A nanobody against a strand and helix of ribosomal protein uL23

The nanobody covered a largely hydrophobic surface on the large ribosomal subunit protein uL23 from Saganbacteria, formed by a strand near the N terminus and the face of a neighboring helix. All structures and binding effects described here were computed, not measured, and may be mistaken.

Target sequence: MDLGHVIIEQLVTEKAMTDRALGRYVFKVNLGAPKILIKQAVEKFFKVKVKDVNTTFMRPKLRTTGRSIGRTSRWKKAYVTLQPGQKIQELEA

Starting nanobody: QVQLVESGGGLVQAGGSLRLSCAASGRTSSIFAMGWFRQAQGKEREFVATILVSNGNTYYTNSVKGRFTISRDDATNTVYLQMNSLKPEDTAIYYCAAFTLSGDRSRGRITITSYWGQGTQVTVSS

Predicted structure:
């Protein structure tokens, strides 16, 4: 098992943008990324204080072609909640 | 670019202790965190403990809290894992890891690059 690179990338959906007003930032991350590494990376890279990180699987849409159903997503969502008064300025543009 | 050398593994009786060491060399100034992961036979590699370089804060997986202690010697770029009250379920290959960051701030994208040692076996007999 190789965790050579872990990608943490913002999601910019309408729901994700609404959550930013509440201090919650949503990222797409590799399945193998531990919550603690996500927290530490976001804090260090964006220079913010993170209160909590919660993750959930991204469900791929089922596509009925008669042969392939139920493939597991290679990504999960990370909900990063900042300490009060914190913002990721780079993402507010 | 970062080399990691682990030592300190071995065979120990349940209830015993071991201390693992991991020395980092190369381009160590960009490391933001170091830690320990383990892989039992037939299982995926799992997180054990991590330490932040900047402030020394530590984090542990639940199954090792109160038994394992991670620490770091800043002068030598060496991280340690003191493992006490060892159980047979702690048997695994233990890997040292170092993590660096890069990314694109305007895209909101972070890349964590990980570096790994070759691993050291810890075997706990009942």
């Amino acid at each position: 098992m190789d965790l050579g690179h872990v990608i943490i990338e913002q999601l910019v959906t309408e729901k994700a943008m609404t959550d930013r007003a509440l201090g919650r930032y949503v990222f797409k991350v590799n399945l193998g990324a531990p919550k603690i590494l996500i927290k530490q990376a976001v804090e260090k890279f964006f220079k913010v204080k993170v209160k909590d990180v919660n993750t959930t699987f991204m469900r791929p849409k089922l596509r009925t072609t008669g042969r392939s159903i139920g493939r597991t997503s290679r990504w999960k969502k990370a909900y990063v909640t900042l300490q009060p008064g914190q913002k990721i300025q780079e993402l507010e543009a | 670019q970062v080399q990691l050398v682990e030592s300190g593994g071995g065979l120990v009786q349940a209830g015993g202790s071991l201390r693992l060491s991991c020395a980092a060399s190369g381009r160590t100034s960009s490391i933001f965190a170091m830690g320990w992961f383990r892989q039992a036979q037939g299982k995926e590699r799992e997180f054990v403990a991590t330490i932040l370089v900047s402030n020394g804060n530590t984090y542990y997986t639940n199954s090792v809290k109160g038994r394992f202690t991670i620490s770091r010697d800043d002068a030598t770029n060496t991280v340690y894992l003191q493992m006490n009250s060892l159980k047979p379920e702690d048997t695994a290959i233990y890997y040292c890891a170092a993590f660096t960051l890069s990314g694109d701030r305007s895209r909101g994208r972070i890349t964590i690059t990980s570096y790994w040692g070759q691993g050291t076996q810890v075997t706990v007999s009942s």

Residues are numbered sequentially along each chain, without an antibody numbering scheme. In the starting model, the binder's CDR3 loop formed backbone hydrogen bonds along the target's strand from G4 to Q10. Side chains from all three CDRs and the framework met the target's helix between I36 and F46. Every replacement was made in the binder, and each round was compared with the parent sequence, the best design up to that point.

Round 1 combined D104V and I112D in CDR3. D104 had only grazed target F45, whereas I112 hydrogen-bonded to the backbone of target V6 and packed against V6, I8, L37 and A41. The calculation strongly disfavored the pair, and the starting design was kept. No reliable binding pose emerged, plausibly because a carboxylate is costly to bury among nonpolar side chains.

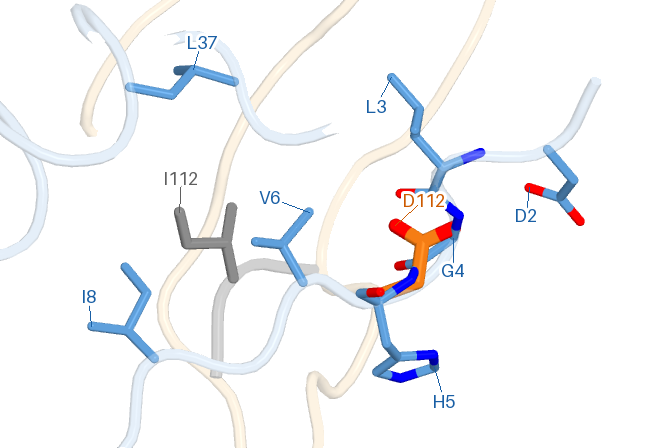
I112D overlaid on the parent's pose near target V6, I8 and L37, with the old side chain gray, the new one orange and target residues blue. These views use one predicted model apiece and draw its polar contacts as dashes; the text follows the consensus of the predictions, so the two can differ.

Round 2 introduced S54D in CDR2 and L101I in CDR3. S54 had no steady partner, and L101 lay against target A41 and K44. Predicted affinity was higher, and this variant became the parent sequence. D54 formed a salt bridge with target K44, while I101 kept the old contacts and added F45. Binder F32 also reached K44, although S114 lost a hydrogen bond to target G4. Charge pairing and fuller coverage of the helix could each have helped.

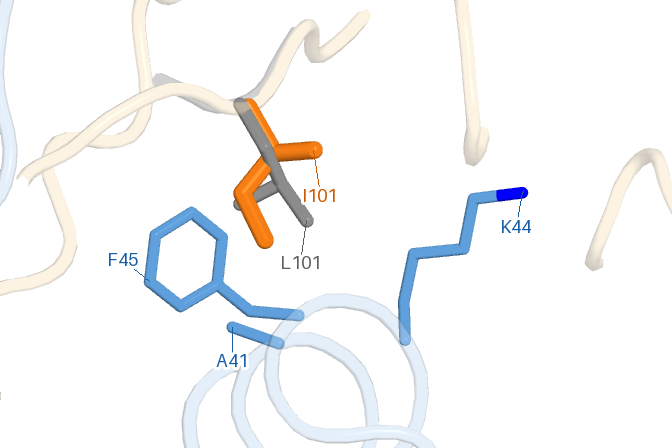
L101I beside target A41, K44 and F45.

In round 3, G103A accompanied I110T, both in CDR3. G103 brushed target F45. I110 bonded to the backbone of target I8 and sat among I8, A41, V42, F45 and F46. The variant was far inferior by the score and was dropped. It could not be placed with confidence, perhaps because threonine is too small and polar for that hydrophobic pocket.

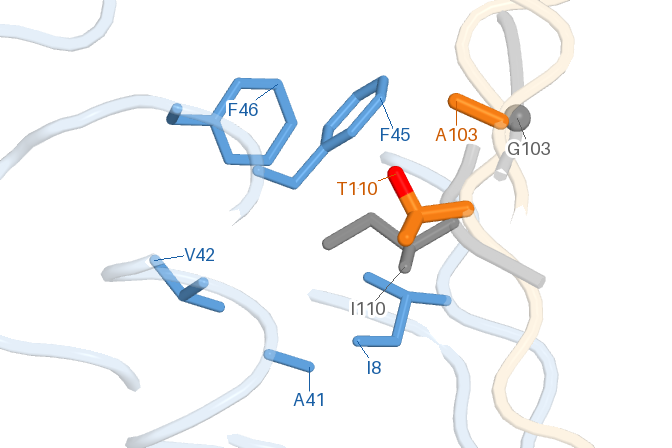
I110T and G103A with target I8, A41, V42, F45 and F46.

Round 4 paired R107K with I110F. In CDR3, R107 had hydrogen-bonded through its backbone to target Q10, and I110 occupied the pocket between strand and helix. Predicted affinity was lower, so the parent stood. Both new residues kept the old contacts, and binder I112 touched target I8. However, I101 lost target K44, R109 and T111 lost target I7, and R105 came near the like charge of target K47. The bulkier ring may have shifted the loop.

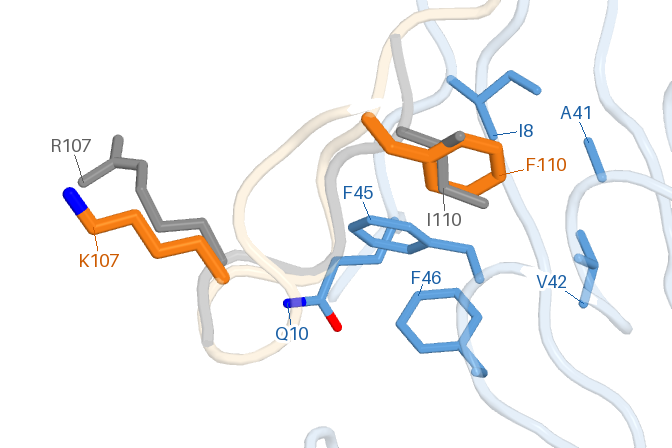
I110F and R107K with target I8, Q10, F45 and F46.

Round 5 brought together A33Y, I101Y, R107T and I110V. A33, in CDR1, barely reached target Q40; I101 covered target A41, K44 and F45; R107 bonded to target Q10; and I110 filled the pocket. This set was heavily disfavored by the calculation and discarded. With no dependable pose to inspect, crowding by the tyrosines and underfilling by valine both remained possible causes.

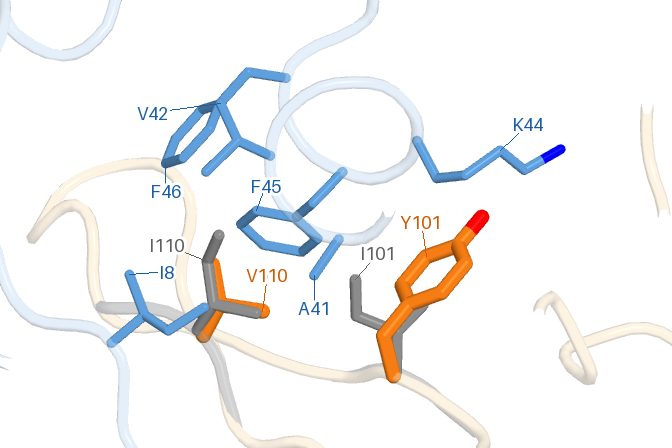
I110V and I101Y with target I8, A41, K44 and F45.

The replacements in round 6 were Y59V, R105F, R107S and I110L. Y59, in CDR2, rested on target I36 and Q40. R105, in CDR3, packed against target F45 and E90, hydrogen-bonding to the backbone of the former and forming a salt bridge with the latter. R107 and I110 held the target's strand at Q10 and I8. Predicted affinity was much lower, leaving the parent in place. The model found no convincing pose. Phenylalanine cannot make arginine's polar interactions, which may have been part of the cost.

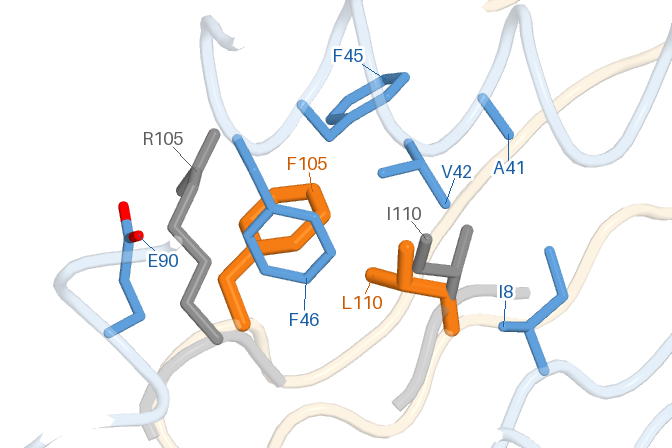
I110L and R105F with target I8, F45, F46 and E90.

Round 7 tested F32Y, L52I, G108N and R109K. F32, in CDR1, lay on target Q40, A41 and K44, and L52, in CDR2, on Q40. In CDR3, G108 paired backbone to backbone with target Q10, and R109 leaned on target I7 and E9. By the score, the variant was far inferior, and it was set aside. Its pose was uncertain. Most of these changes were chemically mild, but asparagine may have lacked the room or backbone freedom available to glycine.

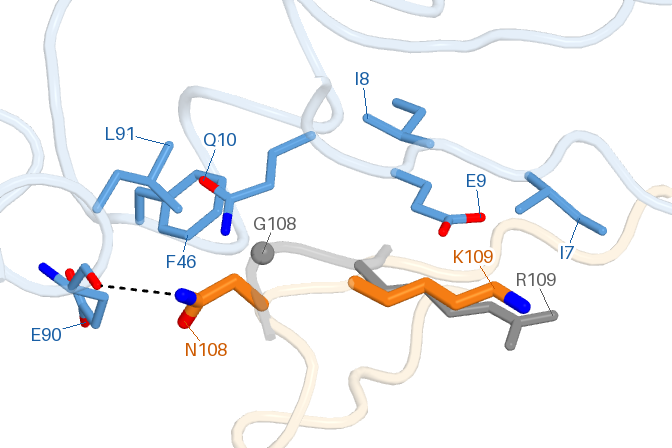
G108N and R109K with target I7, E9, Q10 and L91.

Round 8 made the CDR3 replacements T100Q, S106D, I112L and T113A. T100 had no lasting contact, S106 skimmed target Q10, and T113 now only skimmed target G4 and H5. I112 bonded to the backbone of target V6 and packed against V6, L37 and A41. The calculation favored this variant, which became the parent sequence. All four positions kept the same contacts, so these did not explain the gain. Leucine evidently fitted the nonpolar site, but no single replacement could be credited.

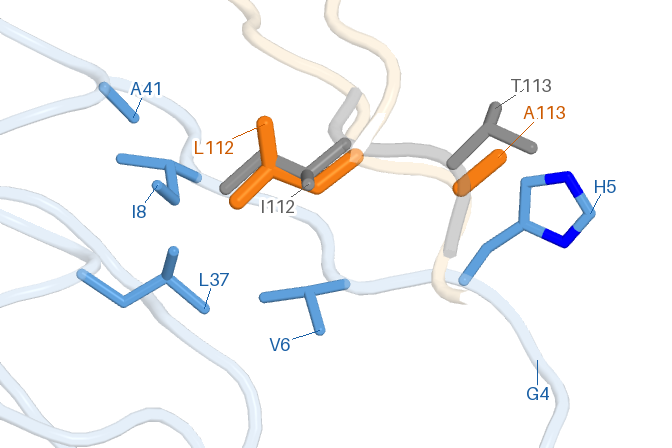
I112L and T113A with target G4, H5, V6, L37 and A41.

In round 9, D104F was joined by L112V. D104 lay at the fringe of target F45, and L112 spanned target V6, L37 and A41. The result was a much lower predicted affinity, and the parent was retained. F104 still only grazed F45. V112 kept its backbone bond but packed against L37 alone. Binder I101 also lost target A41, and R105 lost its bond to F45 and its salt bridge with E90. Valine was probably too short to bridge strand and helix, though F104 may also have disturbed the loop.

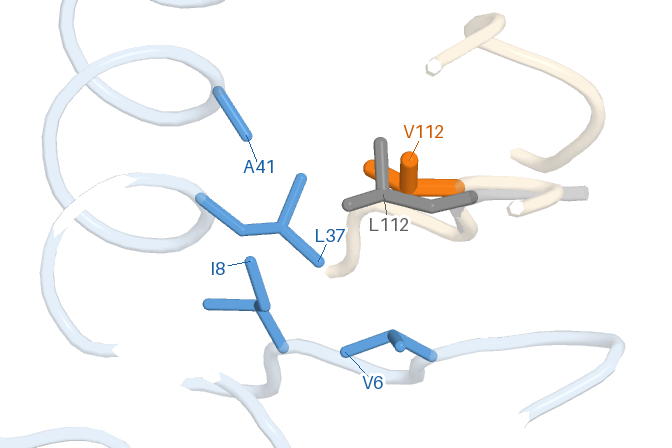
L112V with target V6, I8, L37 and A41.

Round 10 combined Y59L and I110L. Y59 touched target I36, while I110 contacted target I8, A41, V42, F45 and F46. The pair proved far inferior by the score and went no further. L59 kept I36 and added Q40, but L110 lost A41 and V42, and binder T111 lost target I7. Leucine has the same volume as isoleucine but branches farther from the backbone, so it may have fitted this pocket less closely.

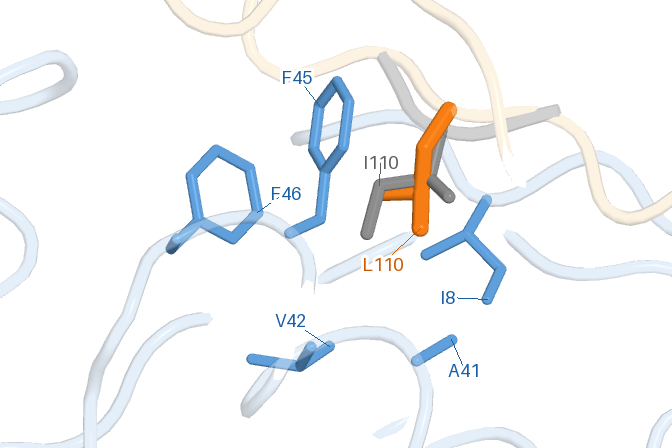
I110L with target I8, A41, V42, F45 and F46.

Round 11 comprised F32D, I101Y, R105I and I110W. F32 and I101 had covered the target's helix around A41 and K44, R105 had paired with target E90, and I110 had filled the pocket. The calculation weighed heavily against the variant, and the parent remained. No trustworthy pose was obtained. A new charge at the helix, a lost salt bridge and oversized rings were all plausible liabilities.

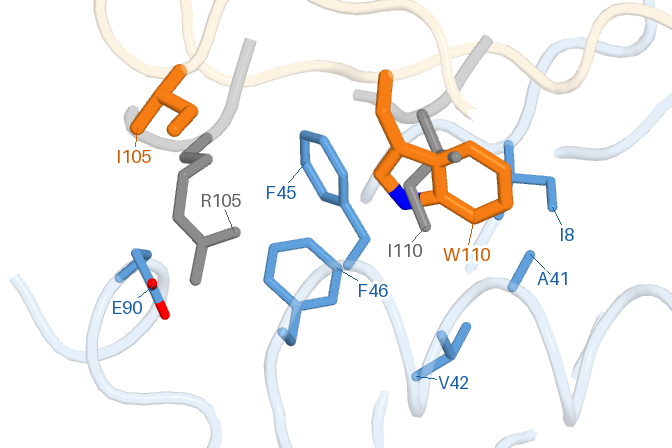
I110W and R105I overlaid on the parent's pose near target I8, F45, F46 and E90.

Round 12 changed CDR3 with S102N and G108L. S102 had lightly touched target F45, and G108 had bonded to the backbone of target Q10. Predicted affinity fell sharply, and neither replacement was kept. N102 had no steady partner. L108 packed against target Q10, E90 and L91, and binder R109 gained a salt bridge with target E9. Yet positions 107 and 108 both lost their backbone bonds to Q10, and T111 lost target I7. The added side chain seemed to have pried the loop off the strand, at a cost that the new contacts did not repay.

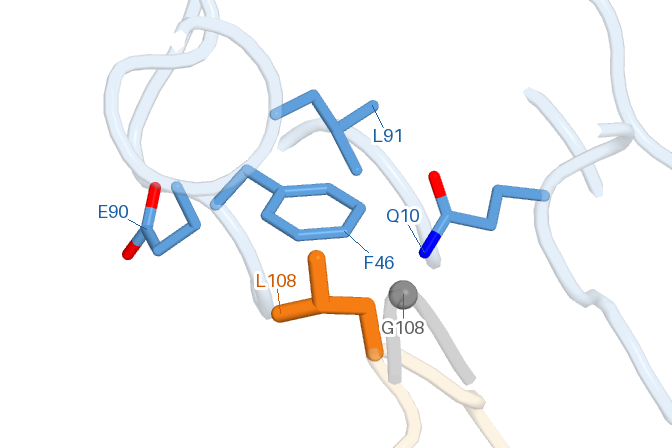
G108L with target Q10, F46, E90 and L91.

In round 13, the replacements were Y59V and R107S. Y59 had packed against target I36, and the backbone of R107 had bonded to target Q10. The variant was inferior by the score and was not adopted. V59 and S107 preserved both interactions, so the contacts offered no clear reason for the decline.

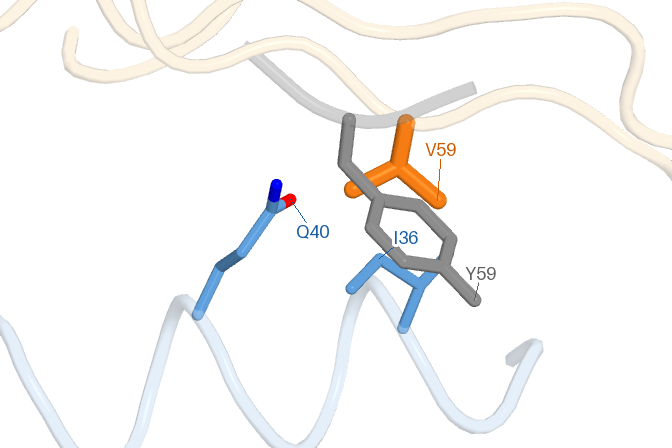
Y59V beside target I36 and Q40.

Round 14 introduced Y59D, F99Y, S102G and R109N. Y59 and the CDR3 residue F99 rested on target I36 and L37, respectively, while S102 brushed target F45 and R109 lay against target E9. This combination was strongly disfavored by the calculation, so the parent carried on. The binder had no well-defined placement. Adding polar groups beside the helix's nonpolar side chains may have contributed.

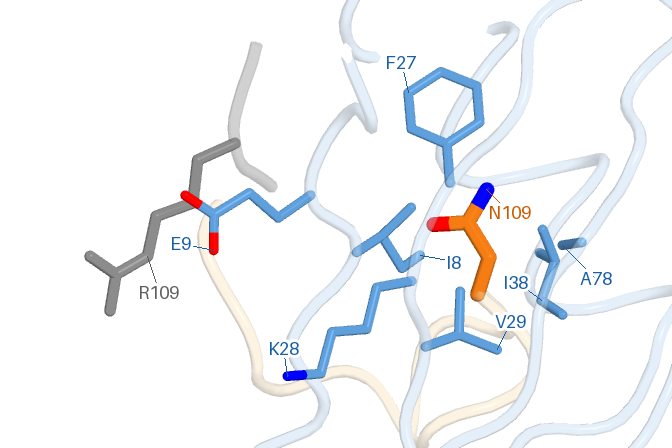
R109N overlaid on the parent's pose near target I8, E9 and F27.

Round 15 grouped L52T, F99L, G108S and L112A. The old residues had met the target at Q40 for L52, L37 for F99, the Q10 backbone for G108, and V6, L37 and A41 for L112. With a far lower predicted affinity, the variant was rejected. No reliable pose was found. Smaller side chains probably left the helix poorly covered, and serine may have hindered the backbone pairing.

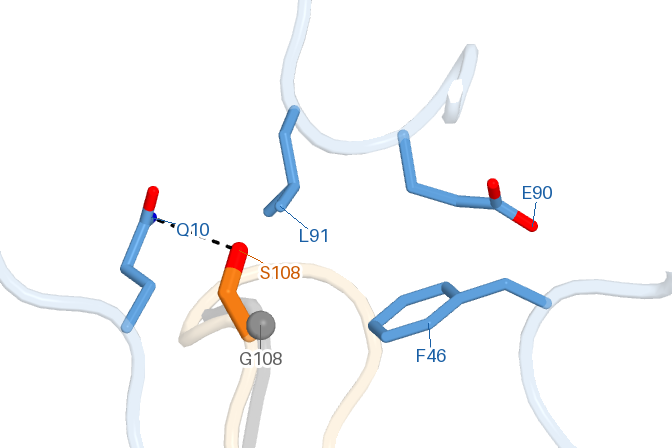
G108S with target Q10, F46, E90 and L91.

Round 16 paired F32V with S102P. F32 had spread across target Q40, A41 and K44, and S102 had just reached target F45. The score placed the variant far below the parent, which was kept. The pose was unresolved. Valine offers less surface than an aromatic ring and proline restricts the backbone, so either could have been responsible.

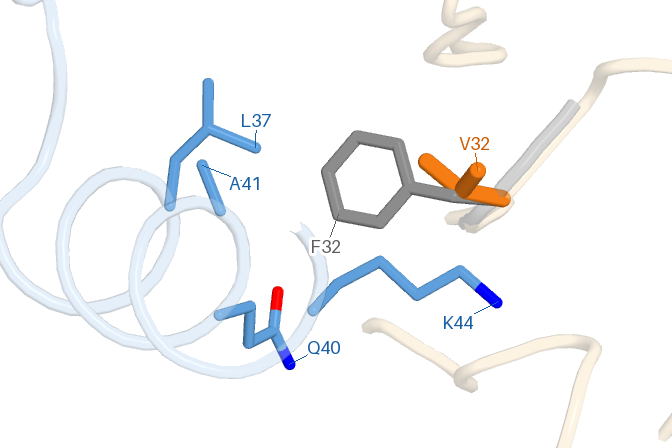
F32V overlaid on the parent's pose near target L37, Q40, A41 and K44.

In round 17, CDR3 received F99Y, S102T, R107M and G108P. F99 had contacted target L37, S102 had grazed target F45, and R107 and G108 had both bonded to target Q10 through their backbones. The calculation disfavored the set by a wide margin, and the parent was unchanged. No confident placement resulted. Proline lacks an amide hydrogen and cannot adopt many of glycine's conformations, making it a likely obstacle to pairing with the strand.

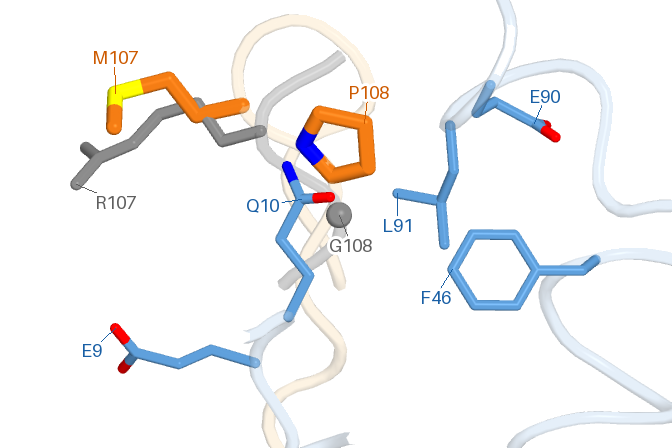
G108P and R107M with target E9, Q10, F46 and L91.

Round 18 tested F32L and T111D. F32 had covered target Q40, A41 and K44, and T111, in CDR3, had packed against target I7. Predicted affinity was much lower, and the pair was discarded. L32 kept the old contacts and added L37, but D111 only brushed V6 and I7. Binder T50 lost its hydrogen bond to target Q40, R109 lost target E9, and L112 lost target A41. Aspartate suits strands and nonpolar neighbors less well than threonine does and may have loosened the loop, although the changed shape at 32 could also have mattered.

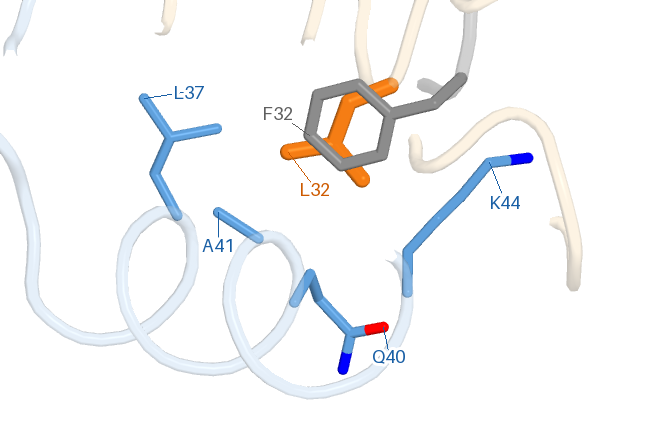
F32L with target L37, Q40, A41 and K44.

Round 19 combined T50R, F99A, G103S and I110R. T50, in CDR2, had hydrogen-bonded to target Q40, F99 had packed against target L37, G103 had skimmed target F45, and I110 had filled the pocket. The variant was far inferior by the score and did not replace the parent. It yielded no credible pose. Putting a long, charged side chain into a hydrophobic pocket was one likely cause among several.

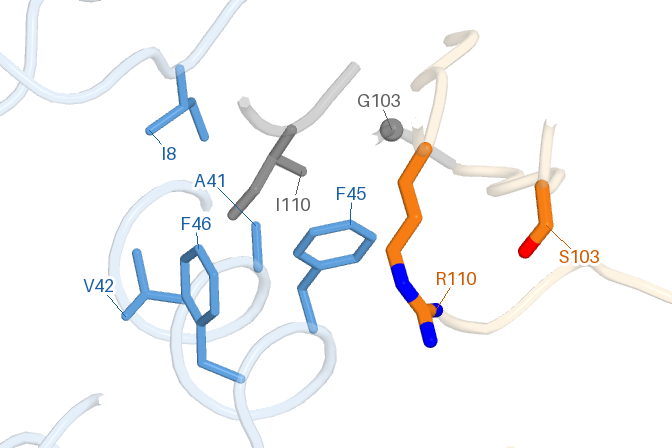
I110R and G103S overlaid on the parent's pose near target I8, V42, F45 and F46.

The best design overall was that of round 8, carrying S54D, T100Q, L101I, S106D, I112L and T113A. Its modelled interface was confident, and it was far superior to the starting design by the score.

Final nanobody: QVQLVESGGGLVQAGGSLRLSCAASGRTSSIFAMGWFRQAQGKEREFVATILVDNGNTYYTNSVKGRFTISRDDATNTVYLQMNSLKPEDTAIYYCAAFQISGDRDRGRITLASYWGQGTQVTVSS

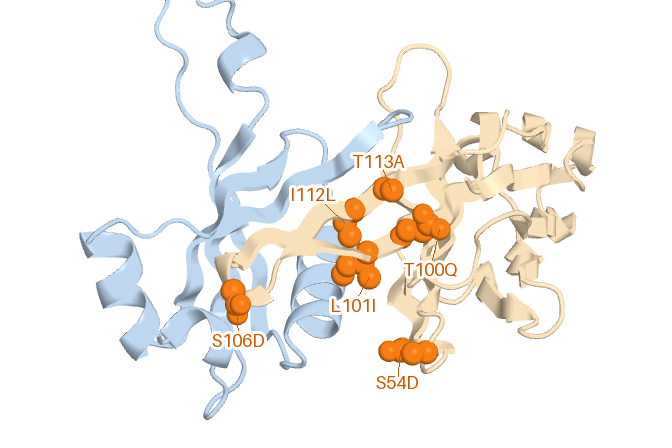
The final complex, with the target pale blue, the binder pale orange and side chains that differ from the start as orange spheres.

Against this target, the predictions favored a CDR3 that paired its backbone with the strand from G4 to Q10 and set aliphatic side chains between strand and helix. The preferred binder had isoleucine at 110, in the pocket of target I8, A41, V42, F45 and F46, and leucine or isoleucine at 112, spanning target V6, L37 and A41. Glycine at 108 allowed pairing with target Q10, and threonine at 111 rested on target I7.

Along the target's helix, the predictions favored coverage by binder F32, Y59, F99 and I101, with polar partners at the edges: binder T50 for target Q40, D54 for K44 and R105 for E90. Because replacements always came in groups, these individual preferences remain inferences. The changes to avoid, as predicted, were charged, smaller or bulkier residues at 110, even its isomer leucine; short or charged residues at 112; any side chain tried at 108; and the loss of the aromatic residues covering the helix.